Fitting a helical minibinder to a MerR family regulator

A helical surface that mixes greasy and polar side chains poses a particular problem: a partner must cover the hydrocarbon without stranding the polar groups beside it. The site here, on a MerR family transcriptional regulator from Flavobacterium, is such a surface, with leucines, isoleucines and a phenylalanine set among glutamines and glutamates.

The target sequence is MSMKRMLSIEEYCKLHGTESKFLLELEQNGLIEIVVENSAHYISVEKLQDLERYRIWHYELNVNIEGIDIIENLLEKQRFFQEEIGRLRNRLGVYESDGDL

The starting binder, a 75-residue minibinder, is MSDSESDAERRRRRRRIAQNLIRALLRQNDVYEEYLEALEAGEEVSDELDEELEEVNQDFNDAVEEALAEIAADD

Co-folded model of the target and the binder:
């Protein structure tokens, strides 16, 4: 059985020099999930890639929380369209590498 | 300490990079939606729509590369 490790918010912030209030603001805006166990706050290791993108956007590109939310929503929409286009092309029997979508 | 012109210009440039990324995503999503609608209707995708798709994909990739270059310059 694979046990997914959880990192406490405190451990993550220490490892990356990140303010815990930033993670709490992300969670308040629905951008990450924080799990509460035994009165401590954790984030799953699986979700760390999302958090890494948001940290880079915020601290290195000066994108505020609202901008992160906008970009993430647009990327979700992009993924949806790409998946649907791919699904329909497969259903229509278009076997091709004529151009990559 | 008066280094405000350097900080202000950097903030403005980074805002422009983020706005360009958002603009590229919006255009790309609009074209993807048009492409999807053509497929759903059983219509042939026009050469113009295919060209537009290539353009918005390139514009998105360019916007991402600009953001990455800005990150690499900031140490």
């Amino acid at each position: 059985m694979s046990m997914k490790r959880m990192l406490s918010i405190e451990e993550y912030c220490k490892l990356h020099g990140t303010e815990s209030k930033f993670l709490l603001e992300l969670e308040q805006n629905g951008l990450i999930e924080i799990v509460v166990e035994n009165s401590a706050h954790y984030i799953s290791v699986e979700k760390l890639q999302d958090l890494e993108r948001y940290r880079i956007w915020h601290y290195e590109l000066n994108v505020n929380i609202e901008g992160i939310d906008i970009i993430e929503n647009l990327l979700e929409k992009q993924r949806f369209f790409q998946e649907e286009i791919g699904r329909l092309r497969n259903r229509l029997g278009v076997y091709e590498s004529d151009g990559d979508l | 300490m008066s280094d405000s012109e350097s900080d202000a210009e950097r903030r403005r440039r980074r805002r422009r990079i983020a706005q360009n990324l958002i603009r590229a995503l919006l255009r790309q999503n609009d074209v993807y939606e048009e492409y999807l609608e053509a497929l759903e209707a059983g219509e042939e995708v026009s050469d113009e729509l295919d060209e537009e798709l290539e353009e918005v994909n390139q514009d998105f990739n360019d916007a991402v590369e600009e953001a990455l270059a800005e990150i690499a310059a900031d140490d």

All structures here are predictions, and every change in binding is a computational model's assessment of them, with nothing measured.

The binder's first helix runs along the target from Ile71 to Leu88, while its second helix reaches target Ile56, Glu60 and Leu61. Each step mutates the parent sequence, the best design so far, and is compared with it.

The first step, L36G, makes predicted binding far weaker. Binder Leu36, in the first helix, lies against target Phe81, Glu84 and Ile85, and the variant has no reliable placement on the target. Glycine removes the whole side chain and is a poor helix former, so both packing and helix stability probably suffer. The parent is kept.

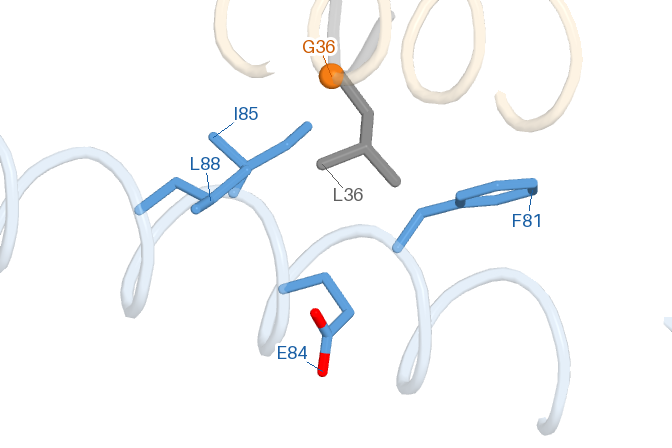
L36G laid onto the parent's pose near target Phe81, Glu84, Ile85 and Leu88, with the old side chain gray, the new one orange and target residues blue. Dashes in these pictures mark polar contacts in a single prediction; only those that persist from model to model count as bonds in the text.

E33Y also ranks far worse and is dropped. Binder Glu33, a turn earlier in the helix, rests on target Phe81. Tyrosine might seem a natural partner for that ring, yet the model finds no convincing complex. A bulky, rigid side chain may not fit here, though the contacts do not establish why.

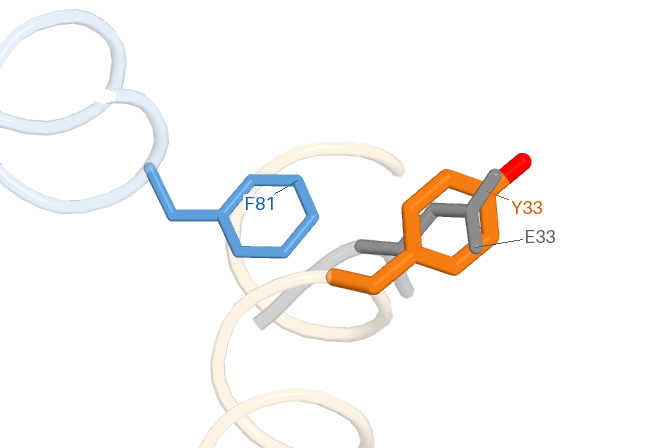
E33Y beside target Phe81.

E70L leaves predicted binding about the same, so the parent stands. In the second helix, binder Glu70 touches target Leu61, whereas the new leucine makes no lasting contact. Binder Ala67 picks up Leu61, and binder Asn29 loses target Lys77. The added hydrophobic group apparently finds nothing to bury itself against.

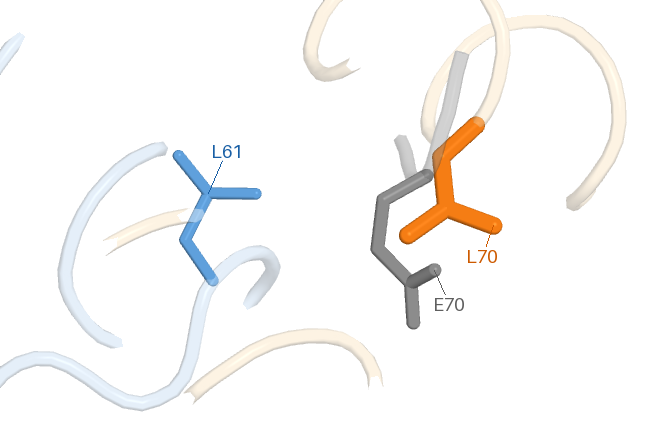
E70L near target Leu61.

R11K + L39M is expected to reduce affinity and is not kept. Binder residue 11 only grazes target Asn62, as arginine or as lysine, and Met39 covers target Ile85 and Leu88 just as Leu39 does. These contacts do not explain the loss, which could come from either mutation.

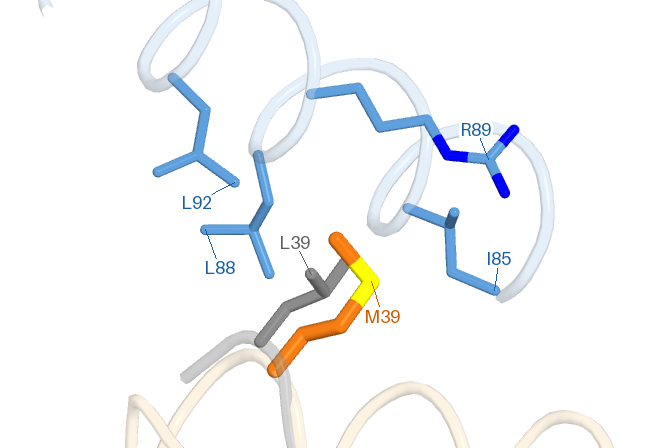
L39M with target Ile85, Leu88, Arg89 and Leu92.

With F60M + E70D, the binder is less likely to bind, by the model, and the parent is retained. Both positions are in the second helix, where Phe60 lies against target Gln78 and Glu70 against target Leu61. The variant's placement is uncertain. Methionine gives up a flat ring, and aspartate is shorter and less suited to a helix than glutamate, so either could contribute.

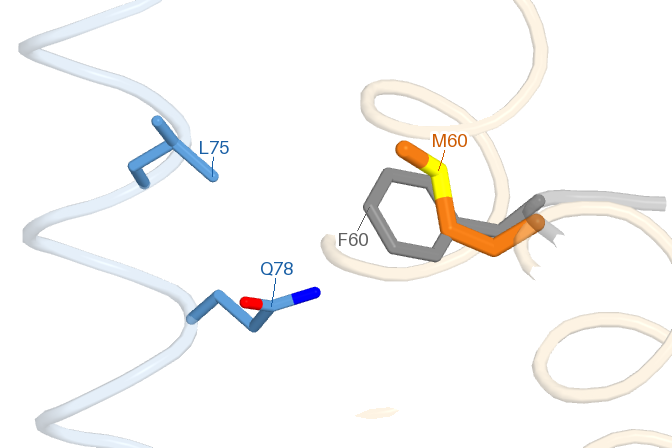
F60M near target Leu75 and Gln78.

I22W + N29W brings a large predicted loss and is discarded. Binder Ile22 sits on target Ile71. Binder Asn29 nestles among target Lys77, Gln78 and Phe81, hydrogen bonding to the backbone of Leu74 and Gln78. No dependable complex emerges with the tryptophans, which plausibly crowd a face where the helices approach closely.

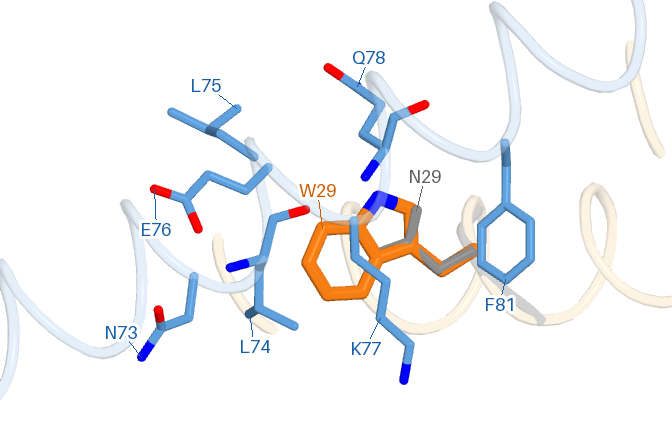
N29W laid onto the parent's pose near target Leu74, Lys77, Gln78 and Phe81.

I71F ranks worse, and the parent stays. The binder's Ile71, in the second helix, meets target Ile56 and Glu60, but with phenylalanine the model cannot settle on a bound arrangement. Since both side chains are hydrophobic, size or shape is the likelier difficulty.

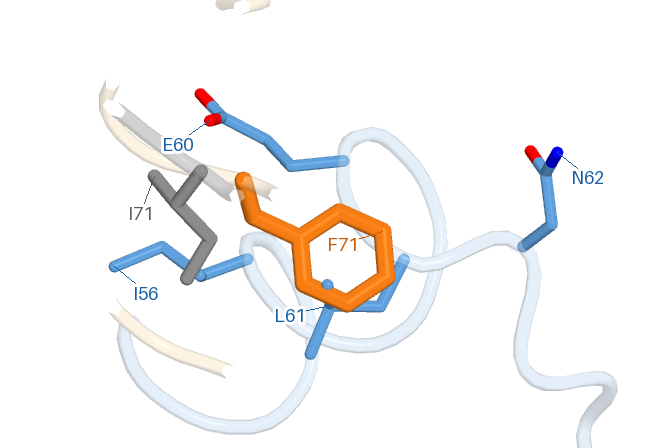
I71F laid onto the parent's pose near target Ile56, Glu60 and Leu61.

Predicted binding is far weaker for I22P + L39K, which is set aside. The binder loses the hydrocarbon side chains that cover target Ile71 and, farther along, Ile85 and Leu88, and no trustworthy placement remains. Proline interrupts a helix's backbone hydrogen bonds, while lysine brings charge to a greasy patch. Either could be enough.

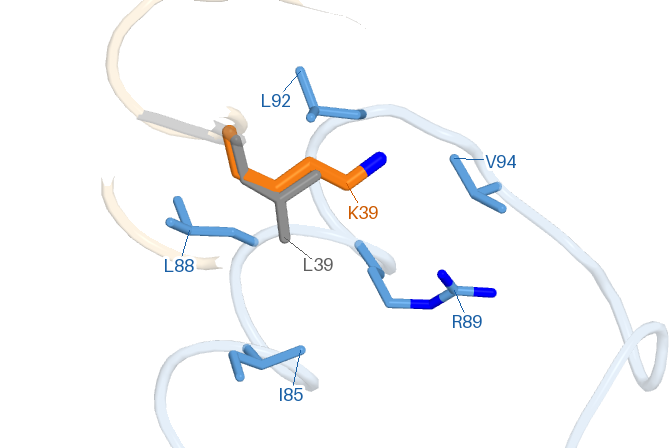
L39K laid onto the parent's pose near target Ile85, Leu88 and Arg89.

R14Q + I22N is expected to reduce affinity sharply and is not adopted. Binder Arg14, early in the first helix, hydrogen bonds to the backbone of target Glu60 and leans on Glu60 and Leu61. Glutamine removes its charge, and Asn22 puts a polar amide where isoleucine covered target Ile71. The variant has no well-defined position, and this step alone cannot separate the two effects.

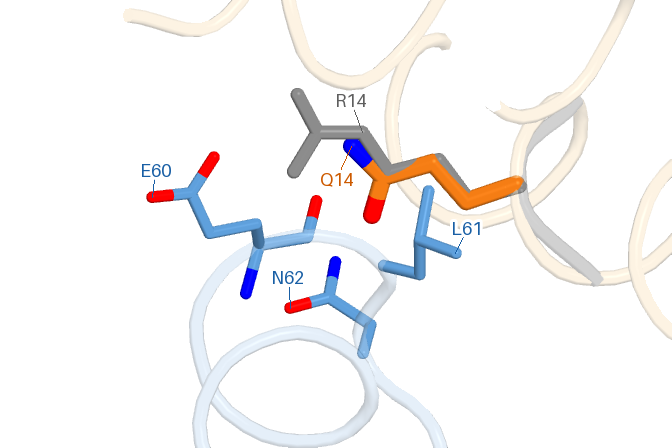
R14Q laid onto the parent's pose near target Glu60, Leu61 and Asn62.

R14Q + N29V gives a predicted gain and becomes the parent sequence. Binder Gln14 preserves the hydrogen bond to the Glu60 backbone and the contact with Leu61. Val29 gives up asparagine's backbone hydrogen bonds but fits against target Leu74, Lys77, Gln78 and Phe81, while binder Phe60 loses touch with Gln78. A compact nonpolar group may suit this enclosed spot, although the credit belongs to the pair. Gln14 is evidently acceptable, which points to Asn22 as the likely trouble in the previous step.

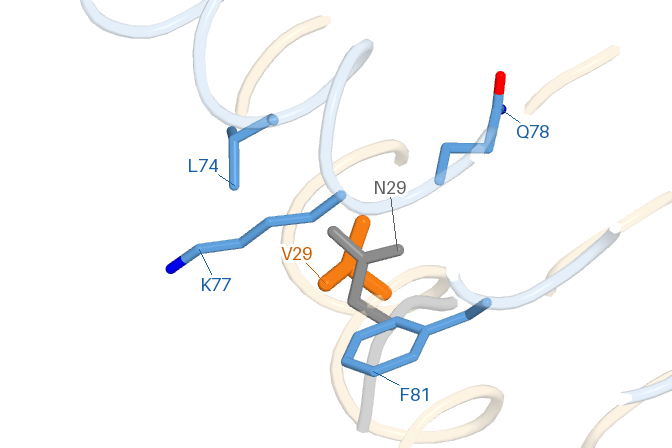
N29V among target Leu74, Lys77, Gln78 and Phe81.

D75H makes no appreciable difference to the ranking and is not carried forward. Binder Asp75, at the chain's end, places a negative charge near target Glu60. Histidine removes that charge but forms no persistent contact, and binder Leu39 slips away from target Arg89. Any repulsion at this loose end seems to cost little.

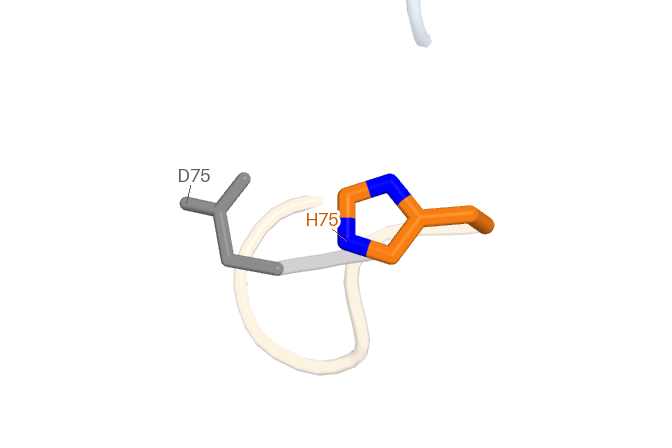
D75H, with the old binder laid onto the new pose and no target residue close enough to draw.

For R15K + L36I, predicted binding is essentially unchanged, and the parent remains. Either residue at binder position 15 merely brushes target Leu61 and Asn62. Ile36 keeps Phe81, Glu84 and Ile85 and also reaches Leu88. However, binder Tyr32 loses target Gln78, binder Leu39 loses Ile85 and Arg89, and binder Glu40 approaches the like-charged Glu84. These shifts may cancel out.

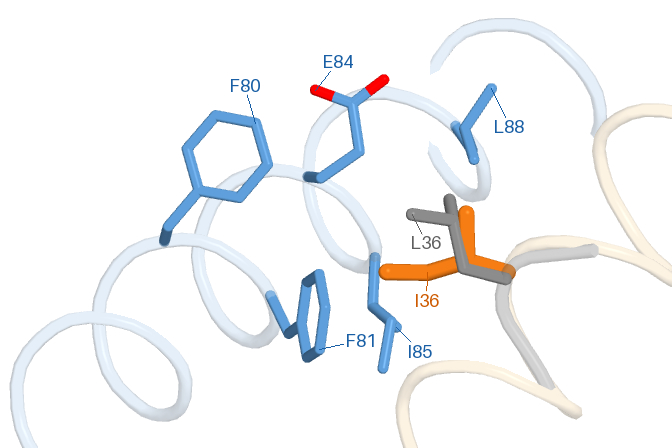
L36I with target Phe81, Glu84, Ile85 and Leu88.

L25I + L36M ranks far worse and is rejected. Binder Leu25 fits against target Leu74, Leu75 and Gln78, and Leu36 against the Phe81 patch, but the variant cannot be placed with confidence. Isoleucine branches closer to the backbone than leucine, and methionine is longer and more flexible. Whichever matters more, hydrophobicity alone appears insufficient.

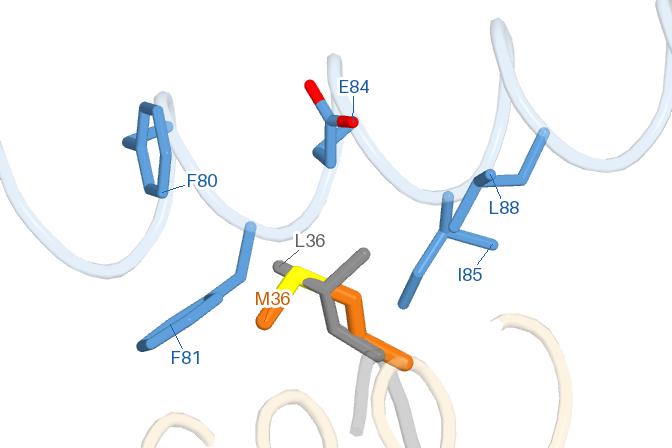
L36M near target Phe81, Glu84, Ile85 and Leu88.

Y32L is expected to enhance affinity and joins the parent sequence. Binder Tyr32, on the contact face of the first helix, lies against target Gln78, Phe81 and Gln82 and hydrogen bonds to Gln82. Leucine keeps the same packing partners without that bond. As this mutation stands alone, the gain is its own, perhaps because a smaller, helix-favoring side chain seats more comfortably.

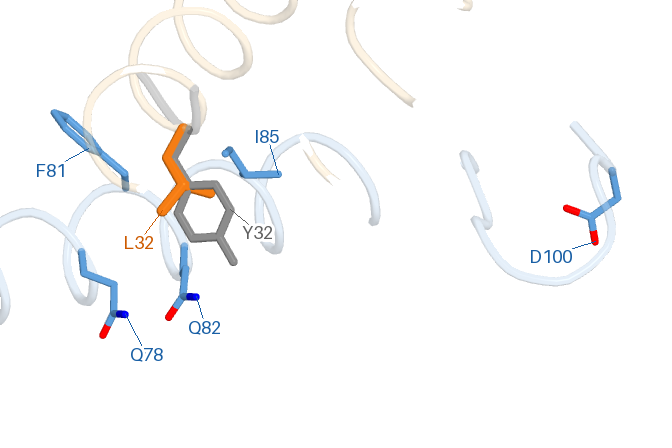
Y32L among target Gln78, Phe81, Gln82 and Ile85.

I71V ranks about level with the parent and is not retained. Binder Ile71 now touches target Ile56 and Leu61; valine keeps both and adds Glu60, while binder Asp75 moves away from Glu60. The site seems to accept a slightly smaller branched side chain more readily than a ring.

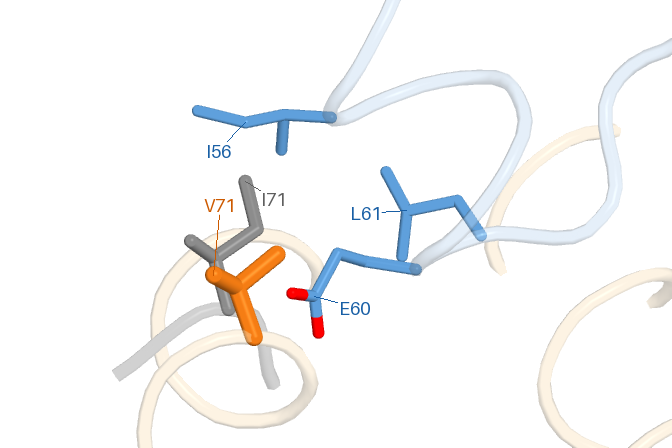
I71V with target Ile56, Glu60 and Leu61.

E33K has little effect on predicted binding, so Glu33 stays. Lysine rests on target Phe81 as glutamate does. That the charge can be reversed suggests the contact depends on the flexible hydrocarbon stem they share, which tyrosine lacks.

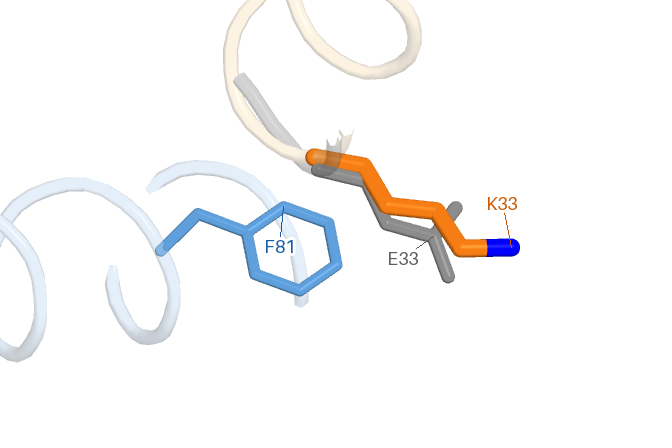
E33K beside target Phe81.

L26R + D75S makes predicted binding stronger, and both mutations enter the parent sequence. Binder Arg26, in the first helix, maintains leucine's contact with target Leu74, presumably through its stem. Ser75 removes the negative charge near target Glu60 and has no stable partner. Both make an acidic binder less negative, which might help. Yet removing Asp75 with histidine brought no gain, and the contacts do not reveal which mutation matters.

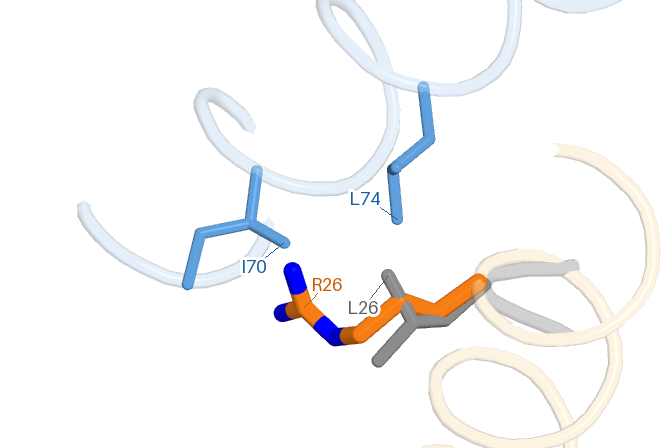
L26R near target Ile70 and Leu74.

With R26A + D74N, the binder is about as likely to bind as before, by the model, and the parent holds. Even alanine at binder position 26 reaches target Leu74. At the end of the second helix, Asn74 replaces an aspartate uncomfortably close to target Glu60 and hydrogen bonds to that residue's side chain and backbone. The tidier chemistry yields no net benefit, possibly because losing arginine offsets it.

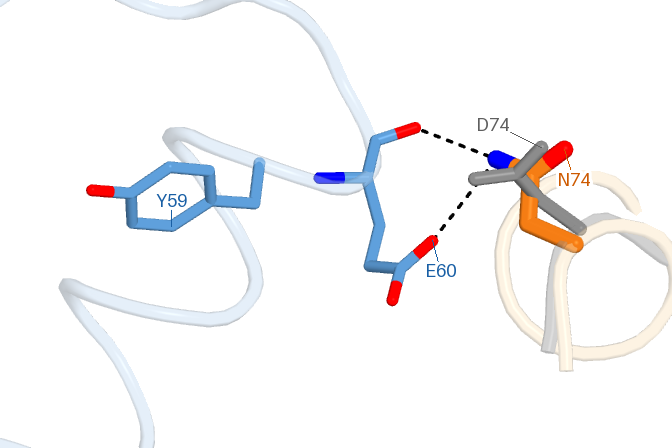
D74N near target Tyr59 and Glu60.

I71Y produces a predicted loss and is not kept. Binder Tyr71 still touches target Ile56 but trades Leu61 for Glu60. Taken with the phenylalanine and valine results, this suggests that an aromatic ring is too large to sit well between Ile56 and Leu61.

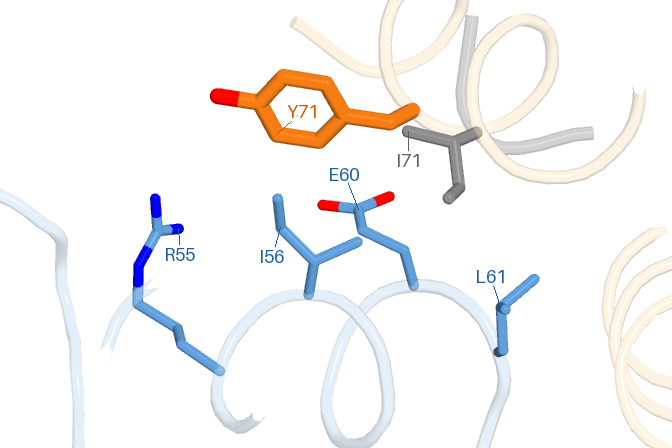
I71Y with target Ile56, Glu60 and Leu61.

The best design overall carries R14Q + L26R + N29V + Y32L + D75S. It ranks far better than the starting binder, and its interface is predicted with confidence.

Its sequence is MSDSESDAERRRRQRRIAQNLIRALRRQVDVLEEYLEALEAGEEVSDELDEELEEVNQDFNDAVEEALAEIAADS

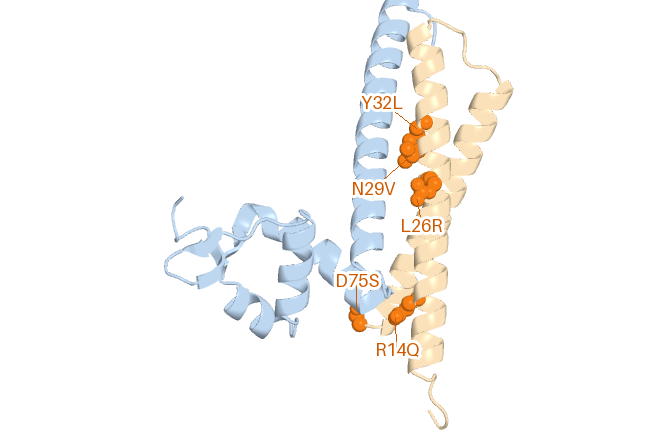
The final complex, with the target pale blue, the binder pale orange and side chains that differ from the start as orange spheres.

The predictions favor a stripe of medium-sized aliphatic side chains on the binder's first helix: Ile22 on target Ile71, Leu25 on Leu74 and Leu75, Val29 and Leu32 around Gln78 and Phe81, Leu36 on Phe81 and Ile85, and Leu39 on Ile85 and Leu88. The evidence is most direct for positions 32 and 36, since the others change only in pairs. On the second helix, binder position 71 does best with isoleucine or valine against target Ile56 and Leu61.

Polar residues are favored at the margins. Binder Gln14 hydrogen bonds to the target's Glu60 backbone and binder Gln28, never varied, to target Gln78. Position 33 accepts a flexible side chain of either charge, and position 26 accommodates arginine. Adding a hydrogen bond or removing a like charge does not by itself ensure a predicted gain.

The model disfavors aromatic rings at binder positions 33 and 71 and glycine at 36. Paired mutations also caution against tryptophan, proline or asparagine at 22, tryptophan at 29, lysine at 39, and even conservative swaps along the stripe. Above all, the predictions favor an intact helix whose side chains match this surface in size and shape.